Mutating an antibody Fv against an MJ1316 domain protein

The target is the MJ1316 RNA cyclic group end recognition domain-containing protein from the TACK group.

Target sequence, possibly a single domain of the protein: MKKAKVGSLVKNNTIAGILNKIKWSGEDLRSYAIVVVDRVSPTGIKEIPLSNNIAIKKDRLVVNEKVVIPIHRVVAVKKDGEVIWSRKTV

Starting Fv, numbered sequentially along each chain: VH: EVQLVESGGGLVQPGGSLRLSCAASGYTSTYTNVHWVRQAPGKGLEWVARVNTKYGTTSYNQKFKGRFTLSVDNSKNTAYLQMNSLRAEDTAVYYCARSSLFWWGQGTLVTVSS VL: DIQMTQSPSSLSASVGDRVTITCRSSQSLYYSSGIQLVHWYQQKPGKAPKLLIYTVDILQSGVPSRFSGSGSGTDFTLTISSLQPEDFATYFCSQFQGGTLTFGQGTKVEIK

Predicted structure:
Amino acid sequence: MKKAKVGSLVKNNTIAGILNKIKWSGEDLRSYAIVVVDRVSPTGIKEIPLSNNIAIKKDRLVVNEKVVIPIHRVVAVKKDGEVIWSRKTV
Amino acid sequence: EVQLVESGGGLVQPGGSLRLSCAASGYTSTYTNVHWVRQAPGKGLEWVARVNTKYGTTSYNQKFKGRFTLSVDNSKNTAYLQMNSLRAEDTAVYYCARSSLFWWGQGTLVTVSS
Amino acid sequence: DIQMTQSPSSLSASVGDRVTITCRSSQSLYYSSGIQLVHWYQQKPGKAPKLLIYTVDILQSGVPSRFSGSGSGTDFTLTISSLQPEDFATYFCSQFQGGTLTFGQGTKVEIK
Repeated sequence: MKKAKVGSLVKNNTIAGILNKIKWSGEDLRSYAIVVVDRVSPTGIKEIPLSNNIAIKKDRLVVNEKVVIPIHRVVAVKKDGEVIWSRKTV
Repeated sequence: EVQLVESGGGLVQPGGSLRLSCAASGYTSTYTNVHWVRQAPGKGLEWVARVNTKYGTTSYNQKFKGRFTLSVDNSKNTAYLQMNSLRAEDTAVYYCARSSLFWWGQGTLVTVSS
Repeated sequence: DIQMTQSPSSLSASVGDRVTITCRSSQSLYYSSGIQLVHWYQQKPGKAPKLLIYTVDILQSGVPSRFSGSGSGTDFTLTISSLQPEDFATYFCSQFQGGTLTFGQGTKVEIK
């Protein structure tokens, strides 16, 4: 896997690449979360901590070996409640 | 789009207290941290504190230890900054900001003067 | 305590100039993931700050592409490639780490 530069990874890379960088960083994944579109929730979004078992594919995420989420439904990545990347203004 | 409105500013004597409010209007998908940031006239930005609206956890600038307290009322989508033992140097415009400072209110002026 | 030292404190420039503003942190701002929560803001007199750049180099939606951010470790830069009349303002950097937020002292960009 080709390493991207700090900062430029977030700007020029795929969500899958960003999430893999975080997942394999050695950091405490409990402090990270993704925000996804979820039409059944009252807010239209769902926050999923990266401490879950998340398999990261190029076009989808598989959460806890059960739930498949298309990558395009990821709208933000957060650390300690702070947005670090957003597909749309949050 | 989310809009933030601060209120509760005004003129207060040294040693007095004020409670500032930050009410969010509209719907937001990602607002879990609310920051308070102040700016004295002609000066730069100074971070005051943050609260996580989901968990209620707080962090404070040590400069204000013991004088300022944050709280939230999620039923009103509102965060509060309780300011006690106010001093002349606390005179500033107080802003609230959400989602890593993506959204800012227009500020509320606090003047501490005899 | 982490300090953000911003320079210059002010500068004069003409429309069309390339402008560079720097922030230096007293400590490395790395998470081991390589992500750094360093942001840049523009503030005009009487107005709230407006986010320009977040997470070092991500351009906020609606911000013109003449603005860019770069940096790593302790040194971070905001660049305006061709200054426009509406860019005369005060600029701030910030960082978030360890539950706390710190701002640089600001850089006032004035018309020459």

All structures and binding outcomes here come from computation, and none from experiment.

1. Light-chain Ser32 hydrogen-bonds to target Ser25 and Glu27, light-chain Ser33 bonds to target Glu27 and Tyr32, and light-chain Gln60 grazes target Thr89. What follows from combining Ser32Asp, Ser33Asn and Gln60Leu? Result: The set is predicted to be strongly deleterious, and no reliable binding pose emerges. Placing an acid beside target Glu27 may upset the serines' hydrogen bonds, but the mutations cannot be judged separately. The starting design remains the reference, the best so far, on which each step builds.

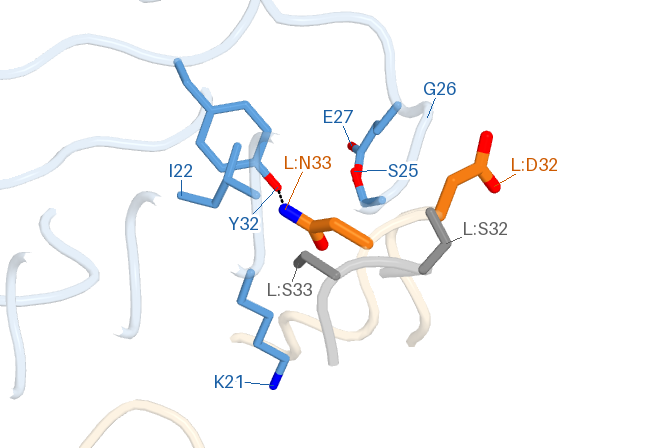
Light-chain Ser32Asp and Ser33Asn near target Ser25, Glu27 and Tyr32, with old side chains gray, new ones orange and target residues blue. In every panel, a dashed line is a polar contact in that particular model; a bond that most other predictions lack is treated as absent in the text.

2. Heavy-chain Ser100, in CDR-H3, lies against target Glu82 and Val83, hydrogen-bonding to the glutamate and to the valine's backbone. How does Ser100Trp fare? Result: It is expected to reduce affinity sharply. The complex cannot be modelled with confidence, plausibly because an indole does not fit where serine sits so close to the target strand.

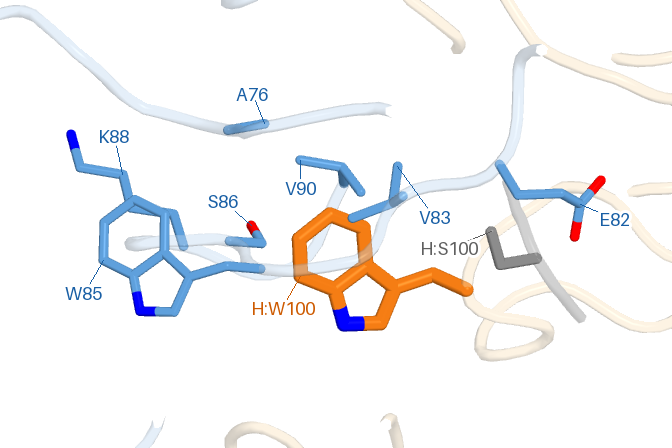
Heavy-chain Ser100Trp with target Glu82, Val83 and Trp85.

3. In the light chain, Gln36 rests on target Val6, Gln60 brushes target Thr89, and Phe96 packs against target Asp80 and Glu82. What do Gln36Ile, Gln60Tyr and Phe96Asp do together? Result: A large loss of affinity is predicted, with no dependable pose. Exchanging a ring for a carboxylate beside target acids could cost packing and add repulsion, though the other mutations may contribute.

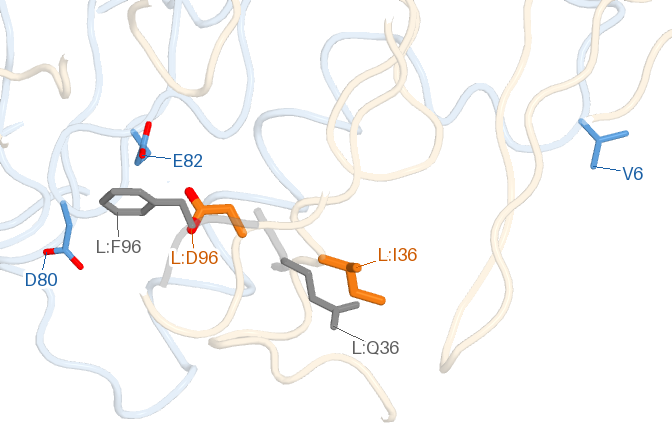
Light-chain Phe96Asp and Gln36Ile with target Val6, Asp80 and Glu82.

4. Light-chain Tyr31, in CDR-L1, leans on the oppositely charged target residues Glu27 and Lys79. What is the effect of Tyr31Asp? Result: The mutation is predicted to be deleterious. The aspartate forms a salt bridge with target Lys79 but also approaches Glu27, which loses a hydrogen bond from light-chain Ser33. Repulsion and lost ring packing probably outweigh the new ion pair.

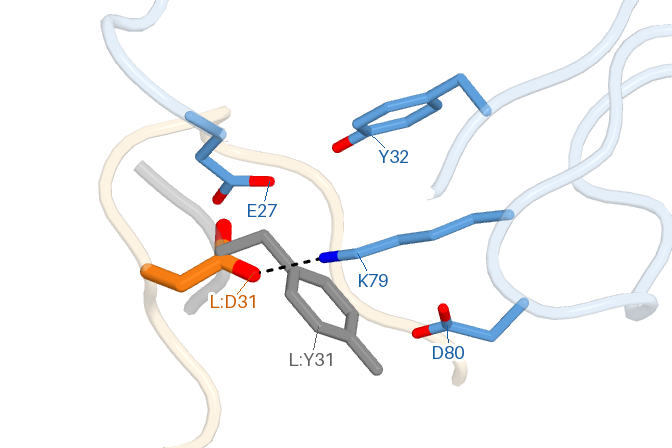
Light-chain Tyr31Asp with target Glu27 and Lys79.

5. Heavy-chain Ser99 has no lasting target contact, heavy-chain Ser100 bonds to target Glu82 and Val83, and light-chain Leu37 touches target Glu82 and Ile84. What if they undergo Ser99Tyr, Ser100Gly and Leu37Gln? Result: Affinity is expected to fall. The pose shifts, the tyrosine finds no steady partner, the glycine only skims the strand, and the glutamine lies against target Lys79 and Ile84. Losing the serine's hydrogen bonds is one possible cause among these changes.

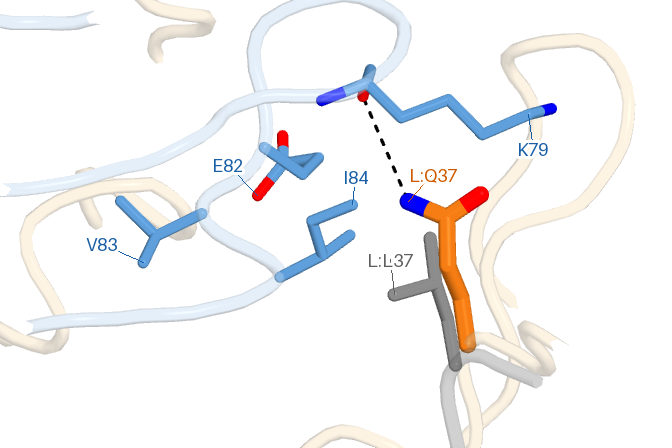
Light-chain Leu37Gln with target Lys79, Glu82 and Ile84.

6. Heavy-chain Thr32 just reaches target Lys78 and Gly81, heavy-chain Ser99 holds no stable contact, and light-chain Phe96 meets target Asp80 and Glu82. How do Thr32Leu, Ser99Asn and Phe96Ala compare with the reference? Result: Together they are predicted to be highly deleterious, leaving the pose uncertain. Removing the phenyl ring may open a gap at the interface, but this step does not isolate that effect.

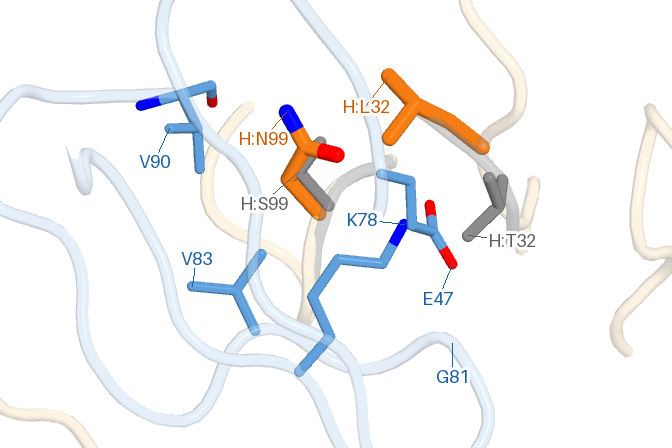
Heavy-chain Thr32Leu and Ser99Asn with target Lys78, Gly81 and Val83.

7. Heavy-chain Thr32 lightly touches target Lys78 and Gly81, light-chain Tyr30 rests on target Val6, and light-chain Thr100 has no regular target partner. What comes of Thr32Asn, Tyr30Glu and Thr100Val? Result: The combination is predicted to be beneficial and becomes the reference. The asparagine and the backbone of heavy-chain Thr30 both hydrogen-bond to target Lys78, while neither new light-chain residue steadily touches the target. The bonds to lysine may help, but no single mutation can be credited.

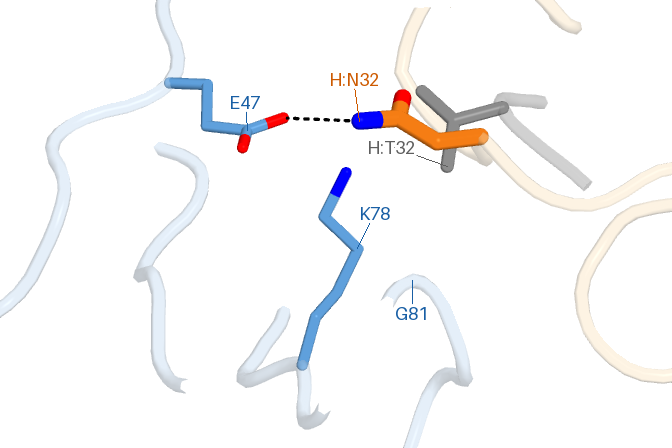
Heavy-chain Thr32Asn with target Glu47, Lys78 and Gly81.

8. Light-chain Gly99, in CDR-L3, makes no persistent contact with the target. What does Gly99Leu do? Result: It is predicted to be neutral and is not kept. The leucine reaches target Asp80, and light-chain Ser32 gains a hydrogen bond to target Glu27. A hydrocarbon side chain probably earns little by lying against a charged one.

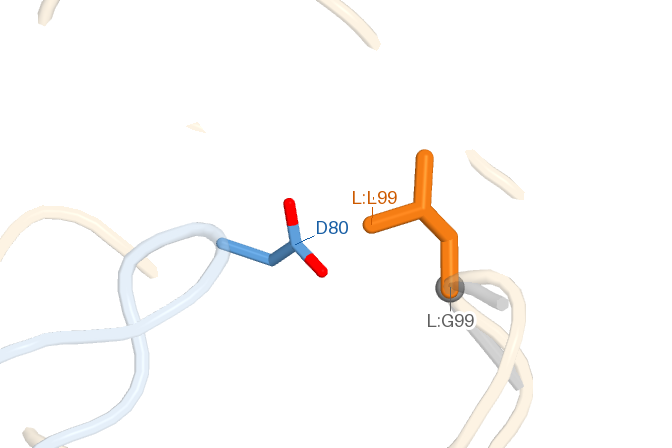
Light-chain Gly99Leu with target Asp80.

9. Light-chain Ser33 sits against target Ile22 and hydrogen-bonds to target Glu27 and Tyr32. How does the design respond to Ser33Lys? Result: A steep drop in affinity is expected. The lysine keeps the backbone bond to target Glu27 but forms no salt bridge, settling against target Ser25. The serine's other bonds disappear, as does the contact of light-chain Ile35 with target Ile22. Despite some new contacts elsewhere, a long side chain seems to disrupt a site suited to a small hydroxyl.

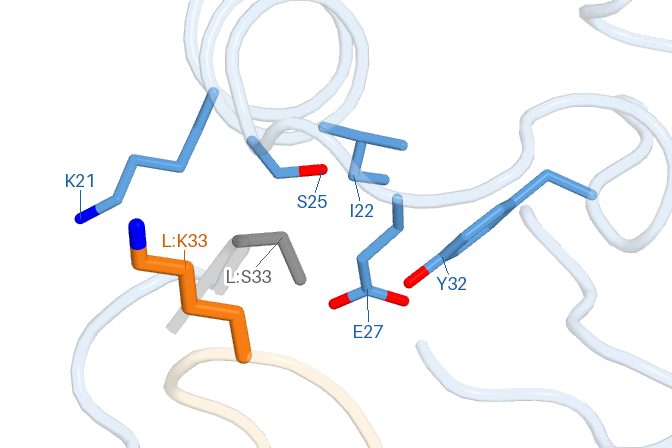
Light-chain Ser33Lys with target Ile22, Ser25, Glu27 and Tyr32.

10. In the current reference, light-chain Phe96 packs against target Glu82. What happens when Phe96Tyr adds a hydroxyl? Result: The change is predicted to be deleterious. The ring still meets target Glu82, while farther away target Lys78 trades its bond with heavy-chain Thr30 for one with heavy-chain Ser29. The local contacts do not explain the loss, though burying an unpaired hydroxyl could be costly.

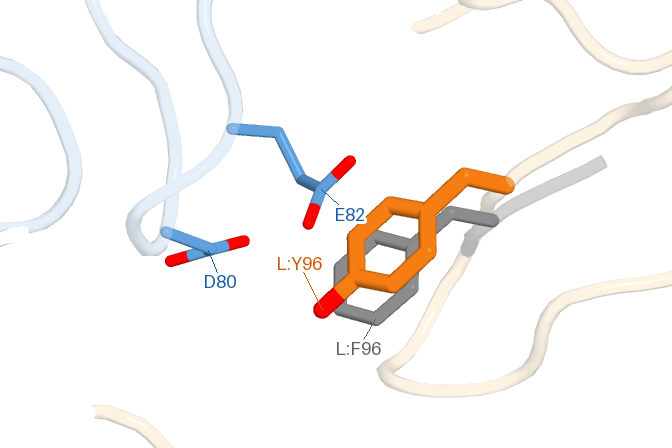
Light-chain Phe96Tyr with target Asp80 and Glu82.

11. Heavy-chain Tyr27 and Tyr31 touch target Ile45 and Val83, respectively. Light-chain Asp57 lies against target Gly7, Ser8 and Lys11 and bonds to the Ser8 backbone. What is the joint effect of Tyr27Met, Tyr31Phe and Asp57Pro? Result: They are expected to reduce affinity. The methionine and proline hold no steady contacts, and the phenylalanine only grazes target Lys78. Proline cannot replace aspartate's polar interactions, but lost heavy-chain packing may matter as much.

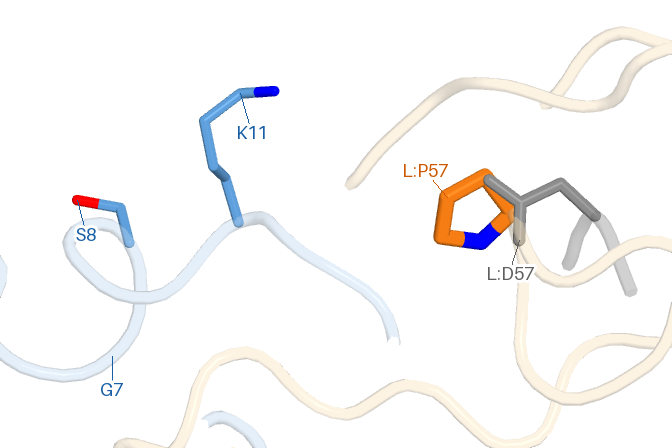
Light-chain Asp57Pro with target Gly7, Ser8 and Lys11.

12. Light-chain Leu37 makes a hydrophobic contact with target Ile84. Where does Leu37Trp leave the design? Result: It is predicted to be severely deleterious, and no convincing pose is found. Tryptophan is also hydrophobic, so the likely trouble is its bulk in a space that accommodates leucine.

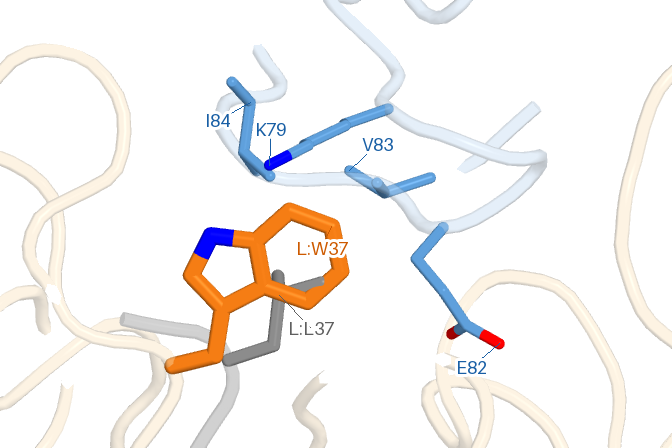
Light-chain Leu37Trp with target Lys79, Glu82 and Ile84.

13. Light-chain Gln97, in CDR-L3, has no sustained contact with the target. What is predicted for Gln97Arg? Result: The mutation is expected to enhance affinity and joins the reference. Arginine makes no steady target contact either, so the contacts offer no explanation. It might influence loop shape or add longer-range attraction to target Asp80 and Glu82.

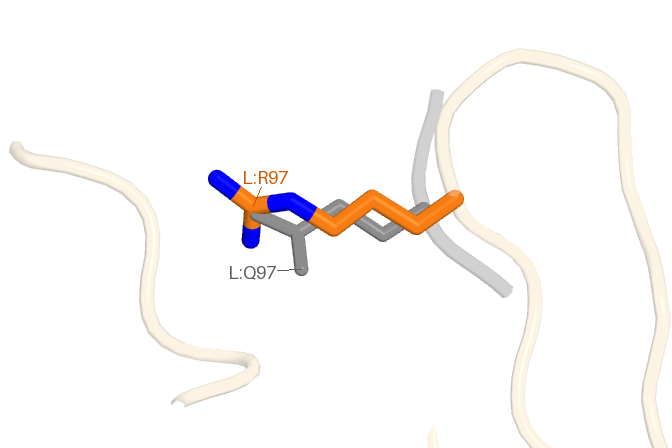
Light-chain Gln97Arg, with no target residue near enough to be drawn.

14. Light-chain Ser33 still touches target Ile22 and bonds to target Glu27 and Tyr32. How does Ser33Asp perform? Result: Predicted affinity declines. The aspartate retains the contacts with target Ile22 and Tyr32 and adds a salt bridge to target Lys79, but the bonds to Glu27 vanish. Neither aspartate nor lysine reproduces serine's network, which suggests that this site needs a compact hydrogen-bond donor.

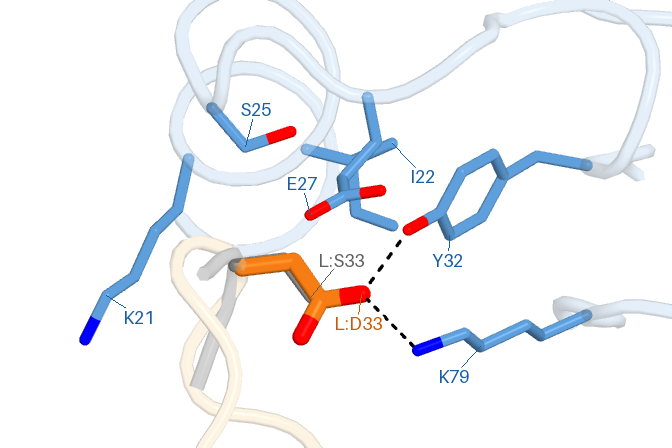
Light-chain Ser33Asp with target Ile22, Glu27, Tyr32 and Lys79.

15. Heavy-chain Ser100 now lies against target Glu82 and Val83 and bonds to the Val83 backbone. What does Ser100His bring? Result: It is predicted to be deleterious. Histidine touches target Val83 and bonds through its own backbone to Glu82, but the bond to Val83 is lost, along with the packing of heavy-chain Phe102 on that valine. As with tryptophan, a ring probably crowds this close approach.

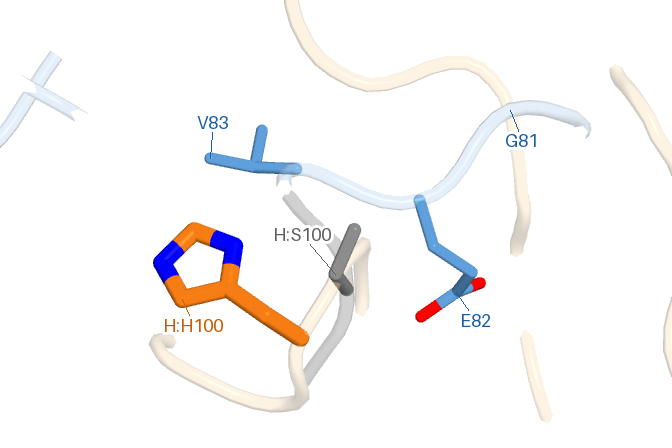
Heavy-chain Ser100His with target Gly81, Glu82 and Val83.

16. Light-chain Tyr54, a framework residue, lies across target Ile84 and Trp85 and hydrogen-bonds to the backbone of target Ser86. What is the consequence of Tyr54Asp? Result: Affinity is expected to be greatly reduced, and the binder can no longer be placed reliably. A short, charged side chain presumably neither covers the hydrophobic surface nor reaches the backbone partner.

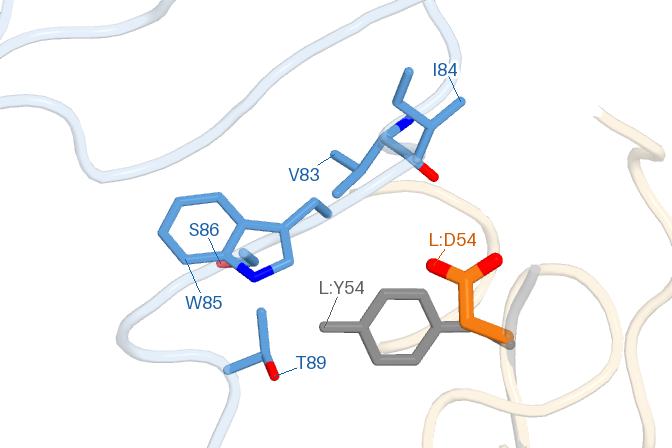
Light-chain Tyr54Asp with target Ile84, Trp85 and Ser86.

17. Heavy-chain Asn32 bonds to target Lys78 and rests on target Gly81. What happens when Asn32Thr restores the starting residue? Result: The reversal is predicted to be neutral, and the reference keeps asparagine. Threonine now bonds to target Lys78 too, and to the Gly81 backbone. Either small polar residue appears to serve, so the gain in step 7 may owe something to the light-chain mutations, which are never tested alone.

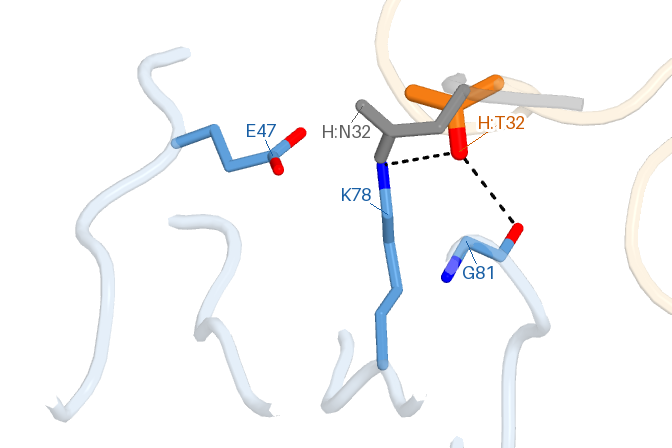
Heavy-chain Asn32Thr with target Lys78 and Gly81.

18. In the heavy chain, Ser29 touches target Ile45, Asn33 bonds to target Glu82 and the Asp80 backbone, and Ser100 bonds to the target Val83 backbone. How do Ser29Phe, Asn33Asp and Ser100Thr fare together? Result: The prediction is strongly deleterious, with no trustworthy pose. Aspartate replaces a hydrogen-bond donor with a negative charge beside target acids, a plausible cause, although added bulk at either serine could also interfere.

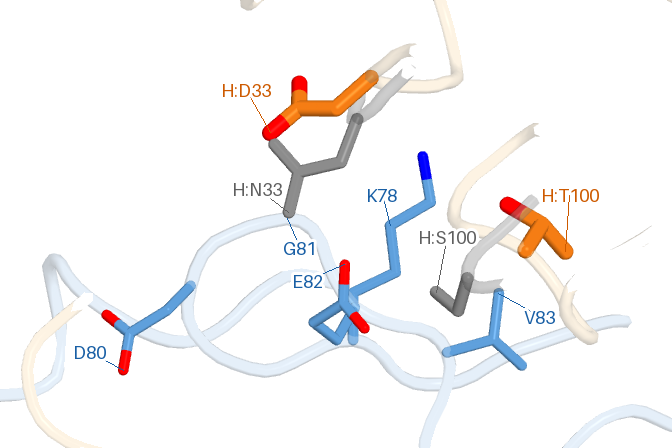
Heavy-chain Asn33Asp and Ser100Thr with target Asp80, Glu82 and Val83.

The best design is the reference from step 13, carrying heavy-chain Thr32Asn and light-chain Tyr30Glu, Gln97Arg and Thr100Val. It is predicted to bind far better than the starting design, and its interface is modelled with moderate confidence.

Final sequence: VH: EVQLVESGGGLVQPGGSLRLSCAASGYTSTYNNVHWVRQAPGKGLEWVARVNTKYGTTSYNQKFKGRFTLSVDNSKNTAYLQMNSLRAEDTAVYYCARSSLFWWGQGTLVTVSS VL: DIQMTQSPSSLSASVGDRVTITCRSSQSLEYSSGIQLVHWYQQKPGKAPKLLIYTVDILQSGVPSRFSGSGSGTDFTLTISSLQPEDFATYFCSQFRGGVLTFGQGTKVEIK

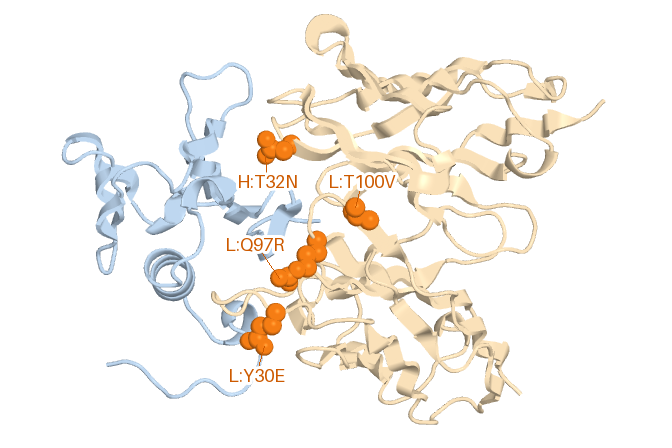
The final complex, with the target pale blue, the binder pale orange and side chains that differ from the start as orange spheres.

The predictions favor a binder that follows the target from Lys78 to Ser86. Around target Asp80 and Glu82, the modelled interface uses hydrogen-bonding side chains at heavy-chain Asn33 and His35 and prefers phenylalanine to tyrosine at light-chain position 96. Heavy-chain position 100 does best as serine, close to the target Val83 backbone, while heavy-chain position 32 accepts asparagine or threonine beside target Lys78. Target Ile84 and Trp85 call for well-sized hydrophobic partners, with light-chain Tyr54 covering both and light-chain Leu37 meeting the isoleucine.

At the patch around target Glu27, the predictions favor an aromatic ring at light-chain position 31 and a small hydroxyl at light-chain position 33. They also prefer arginine to glutamine at light-chain position 97, even without a steady contact. They disfavor added bulk at heavy-chain Ser100 and light-chain Ser33 and Leu37, and aspartate in place of light-chain Tyr31, Ser33 or Tyr54, even where it offers a salt bridge to target Lys79.